# Pairing a Minibinder with a Strand of SufB

The surface covered here is mostly one exposed strand of the target, with a few neighboring strands and loops. It mixes oily side chains with several positively charged ones. The target is the iron-sulfur cluster assembly protein SufB, possibly one domain of it, and SufB belongs to the machinery that builds iron-sulfur clusters. All structures and binding effects described below are inferred by computation; none has been measured.

Target, SufB: MRVKLDDYAVTELVSKVKAVKDDSVEVGEIAYLNGNHSRANLKTTVMAFDNARANVINEAYSLGDYAKGHVECHEIVKGNADVQTVPLLRVKNDKAELTHEASIGRINEAQLMQLMAKGLSEEEAAELIIKGLLRE

Starting design, a 94-residue minibinder: SELEREQTFAQYVTPADADRIRDILRRHPDAAAVVAALRAAGFDLIADQLEDAARAGLEIVEQEPRPAPDDPRPGPGDLVIIIFKFRNRRPPSD

Backbone model:
């Protein structure tokens, strides 16, 4: 997915992928904050379980004056699955900013089940575990 | 395969532009015609996302305007968020 933002454009993109069994998936997002005062919030969550393979490529370029981007990526691995990620993040203007939050981790069924028993969705539980709130 | 994909794309627009976009979606029954009409009206960003979703085999499951969150950017007037949610349809389990 590719987005090119003009002046004052504001975009939010949330991508969620769950790959299981022998699924193979590529997830790619490219954001160009070309416009002055442009804003983008990009969140990608990939859960890869069983024997799944995922390749995640995220690019963001904060270019316009007062452009502000936030890129958040969470990759959750369980079982024999594998996820590869390639972030390309650039700020090319003194008045622009780009923030990035990323987490990738391996989880197991017991961790996931304990949090889901407390009322969390599978996605919520997985993200909490890999963000390290339970790891100390 | 049991790949599950969900994508949410939200664009901040004026209420007038939201009405124009909704009218285009209503008038045109197929994805190619919708994309072409959105481009002709100057909504290239939205047209690109709909085209990309269609190429990925995703269905539109939601396309509703919603109130903009607090302080999305400086400027006069009210903005709304037009939201597209895309999902592949999971096949029935065996």
């Amino acid at each position: 997915m590719r987005v090119k933002l003009d002046d004052y454009a504001v975009t939010e993109l949330v991508s969620k992928v769950k790959a299981v069994k022998d699924d193979s998936v590529e997830v790619g997002e490219i954001a160009y904050l070309n416009g002055n005062h442009s804003r983008a919030n990009l969140k990608t969550t990939v859960m890869a379980f069983d024997n799944a393979r995922a390749n995640v490529i995220n690019e963001a370029y904060s270019l316009g004056d007062y452009a502000k981007g936030h890129v958040e990526c969470h990759e959750i691995v369980k079982g024999n699955a594998d996820v590869q990620t390639v972030p390309l993040l650039r700020v090319k203007n003194d008045k622009a900013e780009l923030t990035h939050e990323a987490s990738i981790g391996r989880i197991n069924e017991a961790q996931l089940m304990q949090l889901m028993a407390k009322g969390l969705s599978e996605e919520e539980a997985a993200e909490l575990i890999i963000k390290g709130l339970l790891r100390e | 395969s049991e790949l599950e994909r969900e994508q949410t794309f939200a664009q901040y627009v004026t209420p007038a532009d939201a009405d124009r976009i909704r009218d285009i979606l209503r008038r045109h029954p197929d994805a190619a015609a919708v994309v072409a009409a959105l481009r002709a009206a100057g909504f290239d960003l939205i047209a690109d996302q709909l085209e990309d979703a269609a190429r990925a085999g995703l269905e539109i499951v939601e396309q509703e305007p919603r109130p903009a969150p607090d302080d999305p950017r400086p400027g006069p007037g009210d903005l709304v968020i037009i939201i597209f949610k895309f999902r592949n349809r999971r096949p029935p389990s065996d």

The binder's first strand lies beside the target strand running from V10 to K18. Binder residues E4, E6, T8, A10 and Y12 pair backbone to backbone with target residues K18, K16, V14, E12 and V10. Around this core, binder L3 sits against target A19 and V25, F9 against T11 and L13, and helix residues L45 and Q49 against V3 at the target's start. Binder R73 reaches V10 from a loop. Each variant below is compared with the incumbent, the best design so far.

1. What happens when E4Q + A10H changes two positions on the binder's first strand?
Result: predicted affinity falls, and the incumbent stays. Q4 keeps its backbone pairing with target K18 but loses its side-chain packing there. H10 keeps the pairing with E12 and adds a hydrogen bond and packing to that residue, while binder D71 gains a salt bridge with target R39. The contacts don't explain the drop.

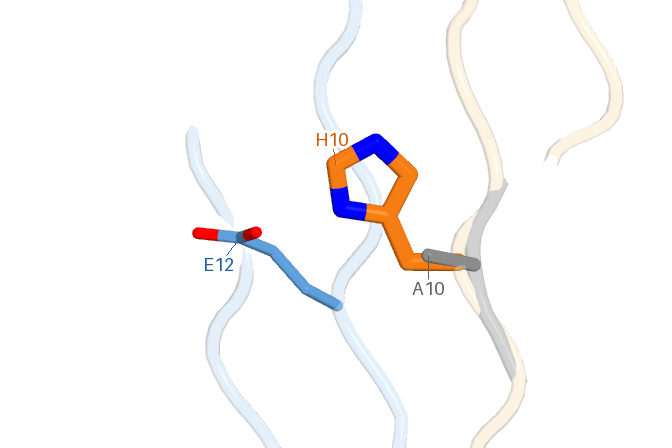
Binder substitution A10H beside target E12, with the old side chain gray, the new one orange and the target blue. Dashes in these pictures mark polar contacts in a single prediction; the description keeps to bonds found in a majority of the models.

2. Can the end of the first strand take two oily residues, Q11F + Y12I?
Result: no; predicted affinity is far lower, and the incumbent is kept. Q11 hydrogen-bonds to target T11 and to the backbone of V10, and Y12 packs against V10 and E12 and hydrogen-bonds to E12. The model can't place the variant reliably, so its new contacts are unreadable. Phenylalanine's inability to replace Q11's hydrogen bonds may contribute.

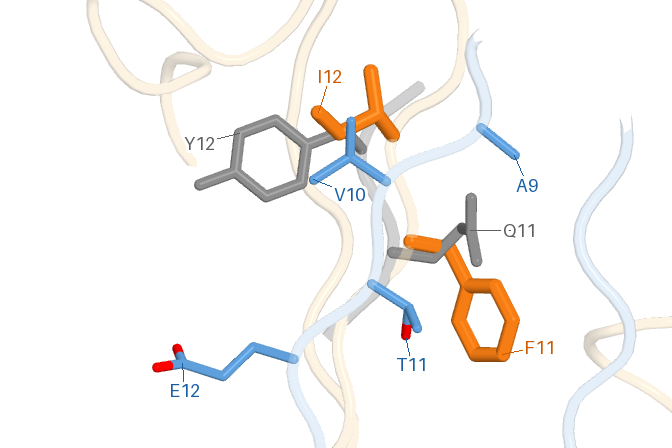
Binder substitutions Q11F and Y12I near target V10, T11 and E12.

3. How does the first strand respond when both of its early glutamates change, as E4N + E6V?
Result: a steep fall in predicted affinity leaves the incumbent in place. In the incumbent, E4 packs on target K18 and E6 forms a salt bridge with K16, each alongside backbone pairing. No dependable placement emerges for the variant. Valine carries no charge to answer K16, which may be part of the problem.

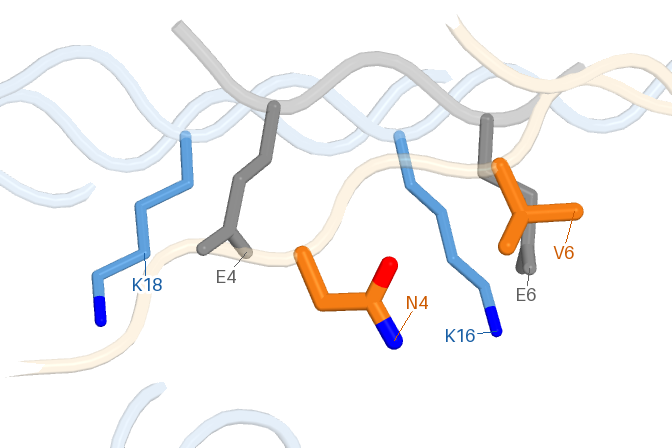
Binder substitutions E4N and E6V, laid onto the earlier design's pose, near target K16 and K18.

4. What does T8W + R73D do, with one change in mid-strand and the other in a distant loop?
Result: predicted affinity drops sharply, and the incumbent carries on. T8 pairs through its backbone with target V14, and R73 packs against V10. The variant's position on the target is uncertain, so neither loss can be traced. Tryptophan is much larger than threonine, and its bulk may be hard to fit at position 8.

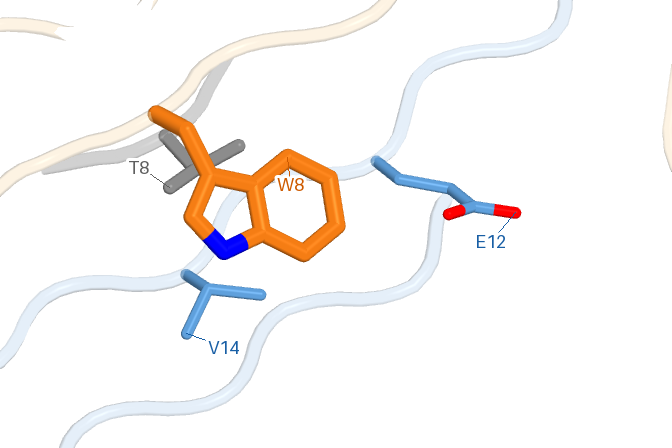
Binder substitution T8W, laid onto the earlier design's pose, near target E12 and V14.

5. Is the first strand open to a more polar pair, E6T + F9Q?
Result: the variant has far lower predicted affinity and is not carried forward. E6 had a salt bridge with target K16, and F9 covered T11 and L13. The modelled placement is again unreliable. A likely factor is that glutamine offers L13 a much less oily partner than phenylalanine does, though E6T changes at the same time.

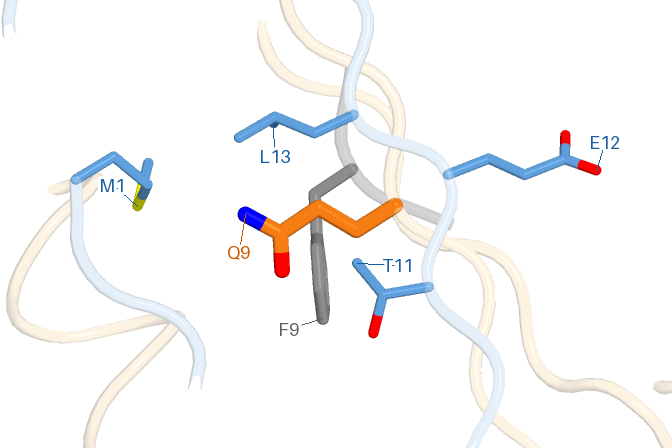
Binder substitution F9Q near target T11 and L13.

6. What follows from Y12R + L45D, which puts charges at the strand's end and on the third helix?
Result: predicted affinity is much lower, so the incumbent remains. Y12 had touched target V10 and E12, while L45 rested on V3. The model gives no trustworthy arrangement for the replacements. Charged aspartate is a poor match for oily V3, a plausible but unisolated cause.

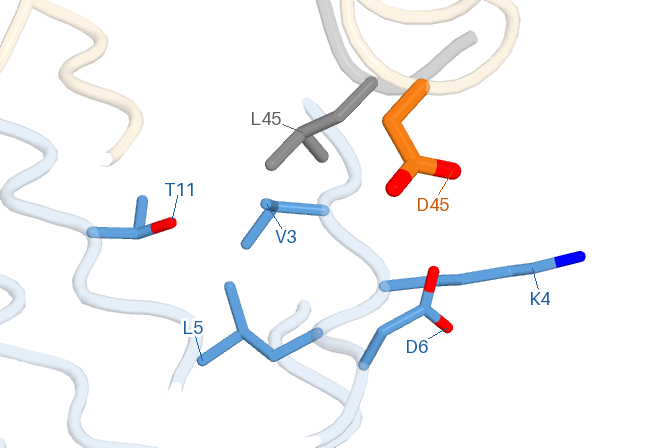
Binder substitution L45D near target V3, K4 and L5.

7. Does the third helix gain from Q49D + D52M, which moves a negative charge from one position to the other?
Result: it does not; predicted affinity falls a long way and the incumbent stands. Q49 packs against target M1 and V3 and hydrogen-bonds to the backbone of R2, whereas D52 has only marginal contact with M1 and R2. The variant's pose is too uncertain to read. Aspartate is shorter than glutamine, so it may reach this patch less well.

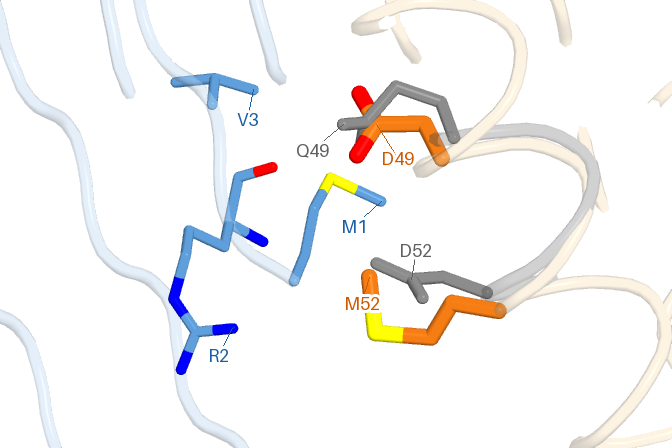
Binder substitutions Q49D and D52M, laid onto the earlier design's pose, near target M1, R2 and V3.

8. What changes when two neighboring loop positions become P72E + R73L?
Result: predicted affinity is essentially unchanged, and the incumbent is retained. E72 gains a hydrogen bond from its own backbone to target R39, where P72 made only slight contact. L73 still packs against V10, as R73 did, and binder P74 now meets Y8 and H37. The extra contacts bring no predicted gain, and the model doesn't show why.

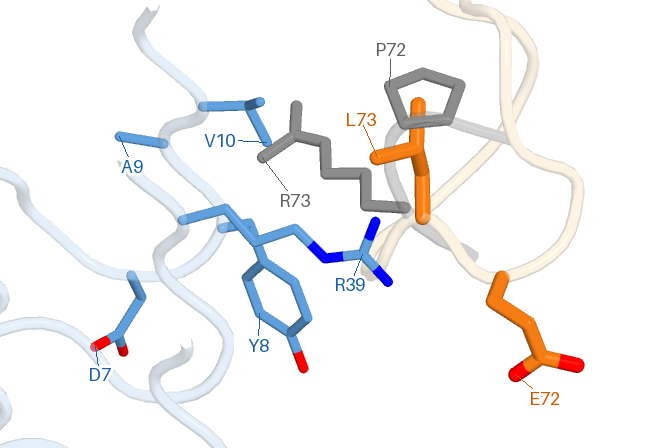
Binder substitutions P72E and R73L near target Y8, V10 and R39.

9. Can oily residues serve in both the helix and the loop, as Q49M + R73V?
Result: about as well as before; predicted affinity holds level, and the incumbent stays. M49 keeps contact with target M1 and V3 and adds L13, but gives up Q49's hydrogen bond to the backbone of R2. V73 still touches V10, and binder P76 gains Y8. The added oily contact may offset the lost hydrogen bond.

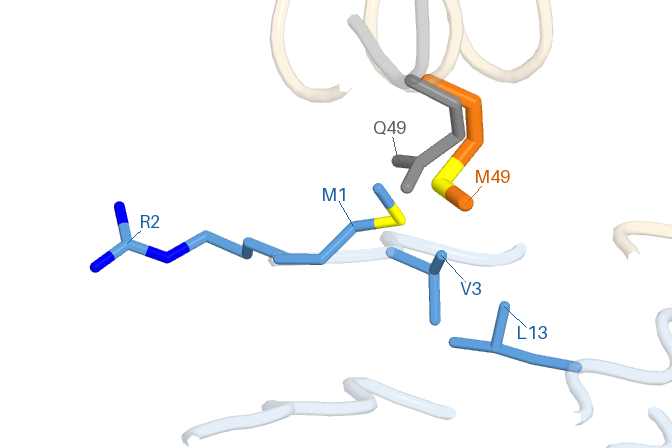
Binder substitution Q49M near target M1, R2, V3 and L13.

10. What does the first strand make of R5I + Y12Q, which swaps a charge for an oily side chain and an aromatic for a polar one?
Result: predicted affinity rises sharply, and this variant becomes the incumbent. I5 still packs against target V17. Q12 keeps its backbone pairing and packing with V10 but loses Y12's contacts with E12, and binder Q49 no longer packs on M1. Isoleucine suits oily V17 better than charged arginine does, a likely help, though the two substitutions aren't separated.

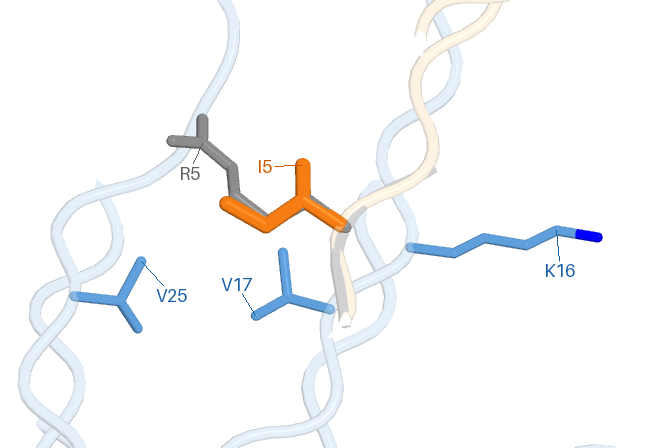
Binder substitution R5I near target V17 and V25.

11. With I5 and Q12 in place, how does E4M + Q11R fare on the same strand?
Result: far lower predicted affinity, so the incumbent is unchanged. M4 keeps both the backbone pairing and the packing with target K18. R11, however, loses Q11's hydrogen bonds to T11 and the backbone of V10, leaving only faint contact, and binder S1 loses its hydrogen bond to D23. The visible losses lie away from position 4, but the pair can't be split here.

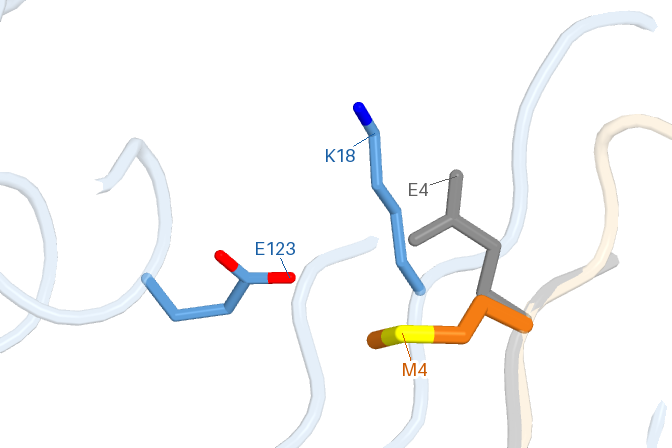
Binder substitution E4M near target K18 and E123.

12. What if E4M is instead joined by a shorter acid at the binder's start, as E2D + E4M?
Result: predicted affinity is higher, and the variant becomes the new incumbent. D2 keeps the salt bridge with target K21 but drops E2's contact with V20. M4 again retains its pairing and packing with K18, and binder F86 now touches M1. Aspartate preserves the negative charge facing K21. Since E4M also appears in this better variant, suspicion for the previous fall leans toward Q11R, without proof.

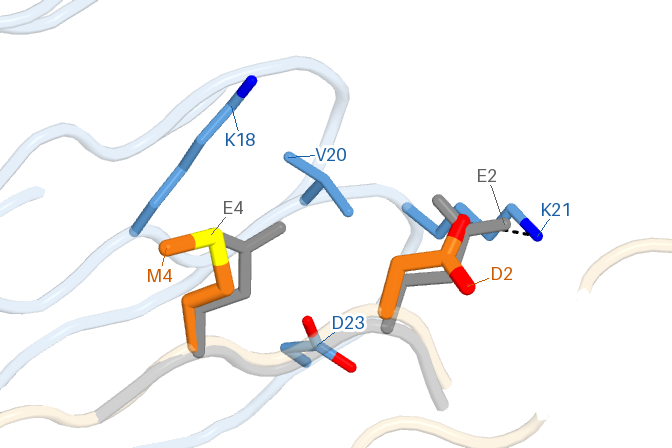
Binder substitutions E2D and E4M near target K18, V20, K21 and D23.

13. How does L45P + R73Y, one change in the helix and one in the loop, affect the new incumbent?
Result: predicted affinity falls and the incumbent holds. P45 loses L45's contact with target V3. In the current pose, R73 hydrogen-bonds to the backbone of H37 and packs on H37 and R39, despite sharing R39's charge; Y73 keeps only a light touch on V10. The D2 salt bridge with K21 and F86's contact with M1 also vanish, so the damage is spread too widely to assign.

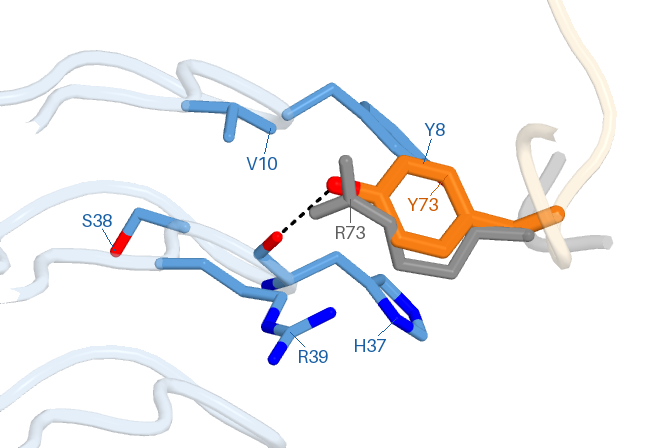
Binder substitution R73Y near target V10, H37 and R39.

14. Is there room for two aromatic neighbors on the first strand, E6Y + Q7Y?
Result: predicted affinity is far lower, so the incumbent is kept. Y6 retains backbone pairing with target K16. Y7 still packs against M1 and S15 and adds L13, but loses Q7's hydrogen bond to S15. Binder R73 loses its bond to the backbone of H37, and F86 leaves M1. Bulk may be at fault, although some new contacts do form.

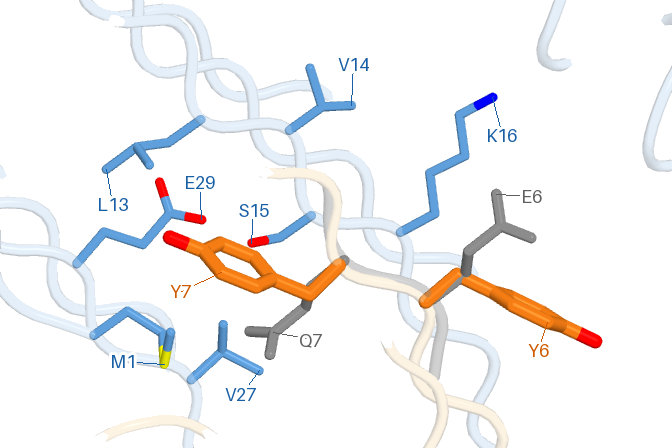
Binder substitutions E6Y and Q7Y near target M1, L13, S15 and K16.

15. What does L3R + F9L do to two oily positions?
Result: a large fall in predicted affinity rules the variant out, and the incumbent continues. R3 keeps its backbone hydrogen bond to target D23 and gains one from its side chain to the backbone of S24, but leaves A19. L9 holds L13 while losing V3 and T11. Leucine is smaller than phenylalanine and has no ring, so it probably covers this patch less fully.

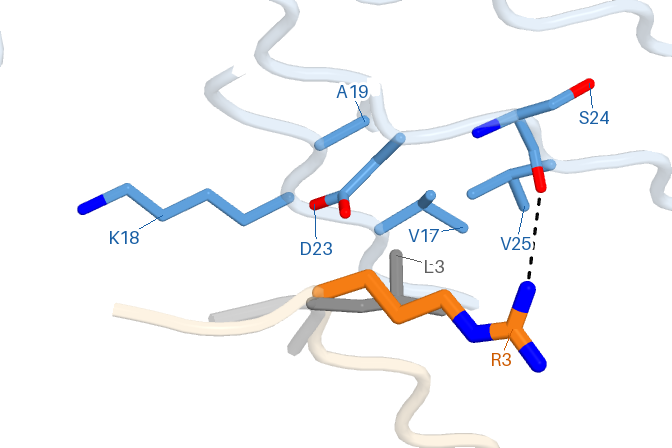
Binder substitution L3R near target A19, D23, S24 and V25.

16. Can position 9 carry a charge if the helix supplies an aromatic, as in F9K + Q49Y?
Result: predicted affinity plunges, and the incumbent stays. F9 had covered target V3, T11 and L13, and Q49 had hydrogen-bonded to the backbone of R2. The model can't settle the variant on the target. Lysine's charge is ill suited to a patch containing V3 and L13, a reasonable inference that Q49Y leaves unisolated.

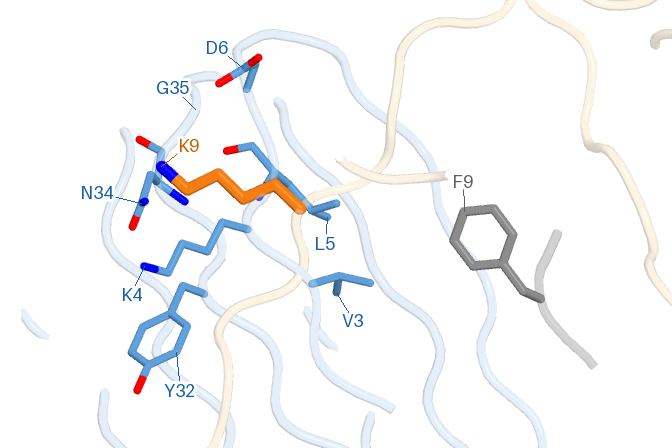
Binder substitution F9K, laid onto the earlier design's pose, near target V3, K4 and L5.

17. Does a gentler change at position 6, paired with an oily residue next door, work as E6D + Q7I?
Result: predicted affinity is lower, though not drastically, and the incumbent remains. D6 keeps its backbone pairing with target K16. I7 still meets S15 and gains L13, but loses M1 and the hydrogen bond to S15. Binder Q11 gains hydrogen bonds to T11 and the backbone of V10. Isoleucine's side chain can't hydrogen-bond, which may cost more than the contact with L13 returns.

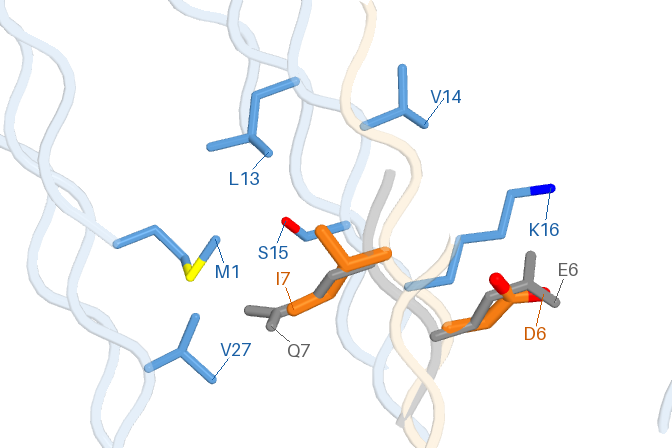
Binder substitutions E6D and Q7I near target M1, L13, S15 and K16.

18. What happens when isoleucine enters both the strand and the loop, as T8I + R73I?
Result: predicted affinity declines, leaving the incumbent in place. I8 keeps its backbone pairing with target V14 and also packs against it. I73 touches V10 and R39 but loses R73's hydrogen bond to the backbone of H37, and binder F86 loses M1. Isoleucine has no polar group to restore that hydrogen bond, one possible reason for the decline.

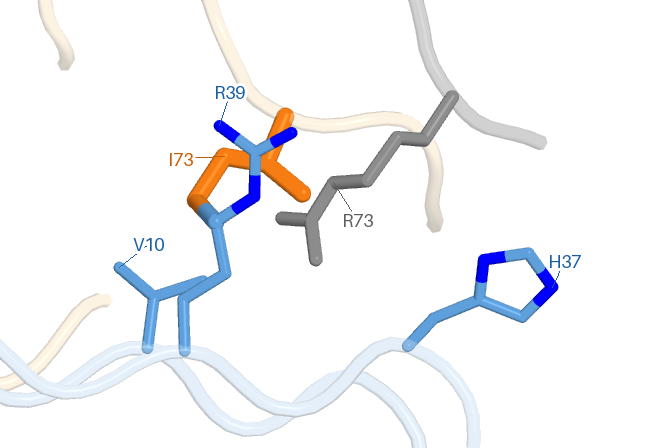
Binder substitution R73I, with the old binder laid onto the new pose, near target V10, H37 and R39.

19. Can the helix trade its leucine and glutamine for a larger aromatic and a positive charge, L45F + Q49K?
Result: the trade lowers predicted affinity, and the incumbent is retained. F45 loses L45's steady contact with target V3. K49 packs on M1 but gives up Q49's hydrogen bond to the backbone of R2, while binder Q11 gains one to T11. Lysine also brings a positive charge toward positively charged R2, a possible penalty.

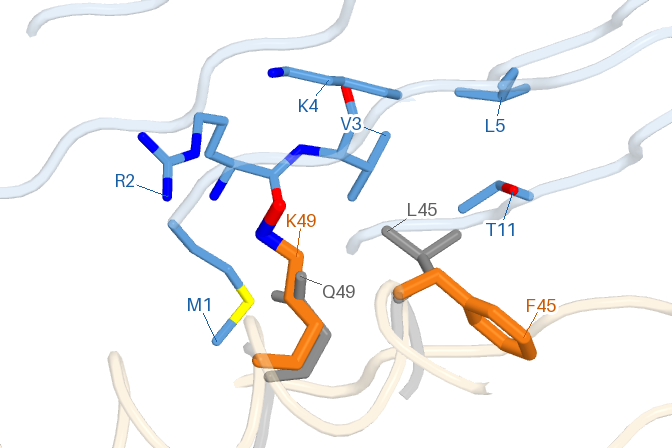
Binder substitutions L45F and Q49K near target M1, R2 and V3.

The overall best is the variant from trial 12. It carries E2D, E4M, R5I and Y12Q, and its predicted affinity is far higher than the starting design's.

Final design: SDLMIEQTFAQQVTPADADRIRDILRRHPDAAAVVAALRAAGFDLIADQLEDAARAGLEIVEQEPRPAPDDPRPGPGDLVIIIFKFRNRRPPSD

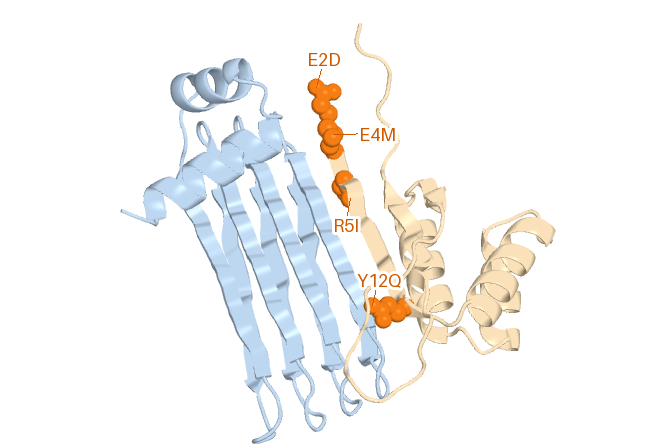
The whole final complex, with the target pale blue, the binder pale orange and the side chains that differ from the start as orange spheres.

What does this target want from a binder? Every variant changes two positions at once, so these lessons are what the predictions favor, not proven rules for single residues.

The foundation is a binder strand paired with the target from V10 to K18. Pairing alone is not enough, since several variants keep it and still decline. Position 9 calls for a large, oily aromatic: F9 covers V3, T11 and L13, and leucine, glutamine and lysine all come with large predicted losses. Position 5 appears to suit isoleucine against V17. Positions 6 and 7 favor the original glutamate and glutamine, with Q7 hydrogen-bonding to S15. Threonine remains the best choice at position 8, where isoleucine and tryptophan both accompany declines.

At the strand's ends, an acid at position 2 can pair with K21, leucine at position 3 fits A19 and V25, and methionine at position 4 works beside K18. Q11 is best left alone, while glutamine at position 12 belongs to the better designs.

On the helix, leucine at position 45 suits V3. Q49 can hydrogen-bond to the backbone of R2; methionine there was neutral in the starting design, but aspartate, tyrosine and lysine came with losses. In the loop, R73 is favored in the final pose for its contacts with H37 and R39, although leucine and valine were tolerated earlier.

The predictions advise against charge on the V3 and L13 patch, against bulk at position 8, and against counting new contacts as proof of improvement.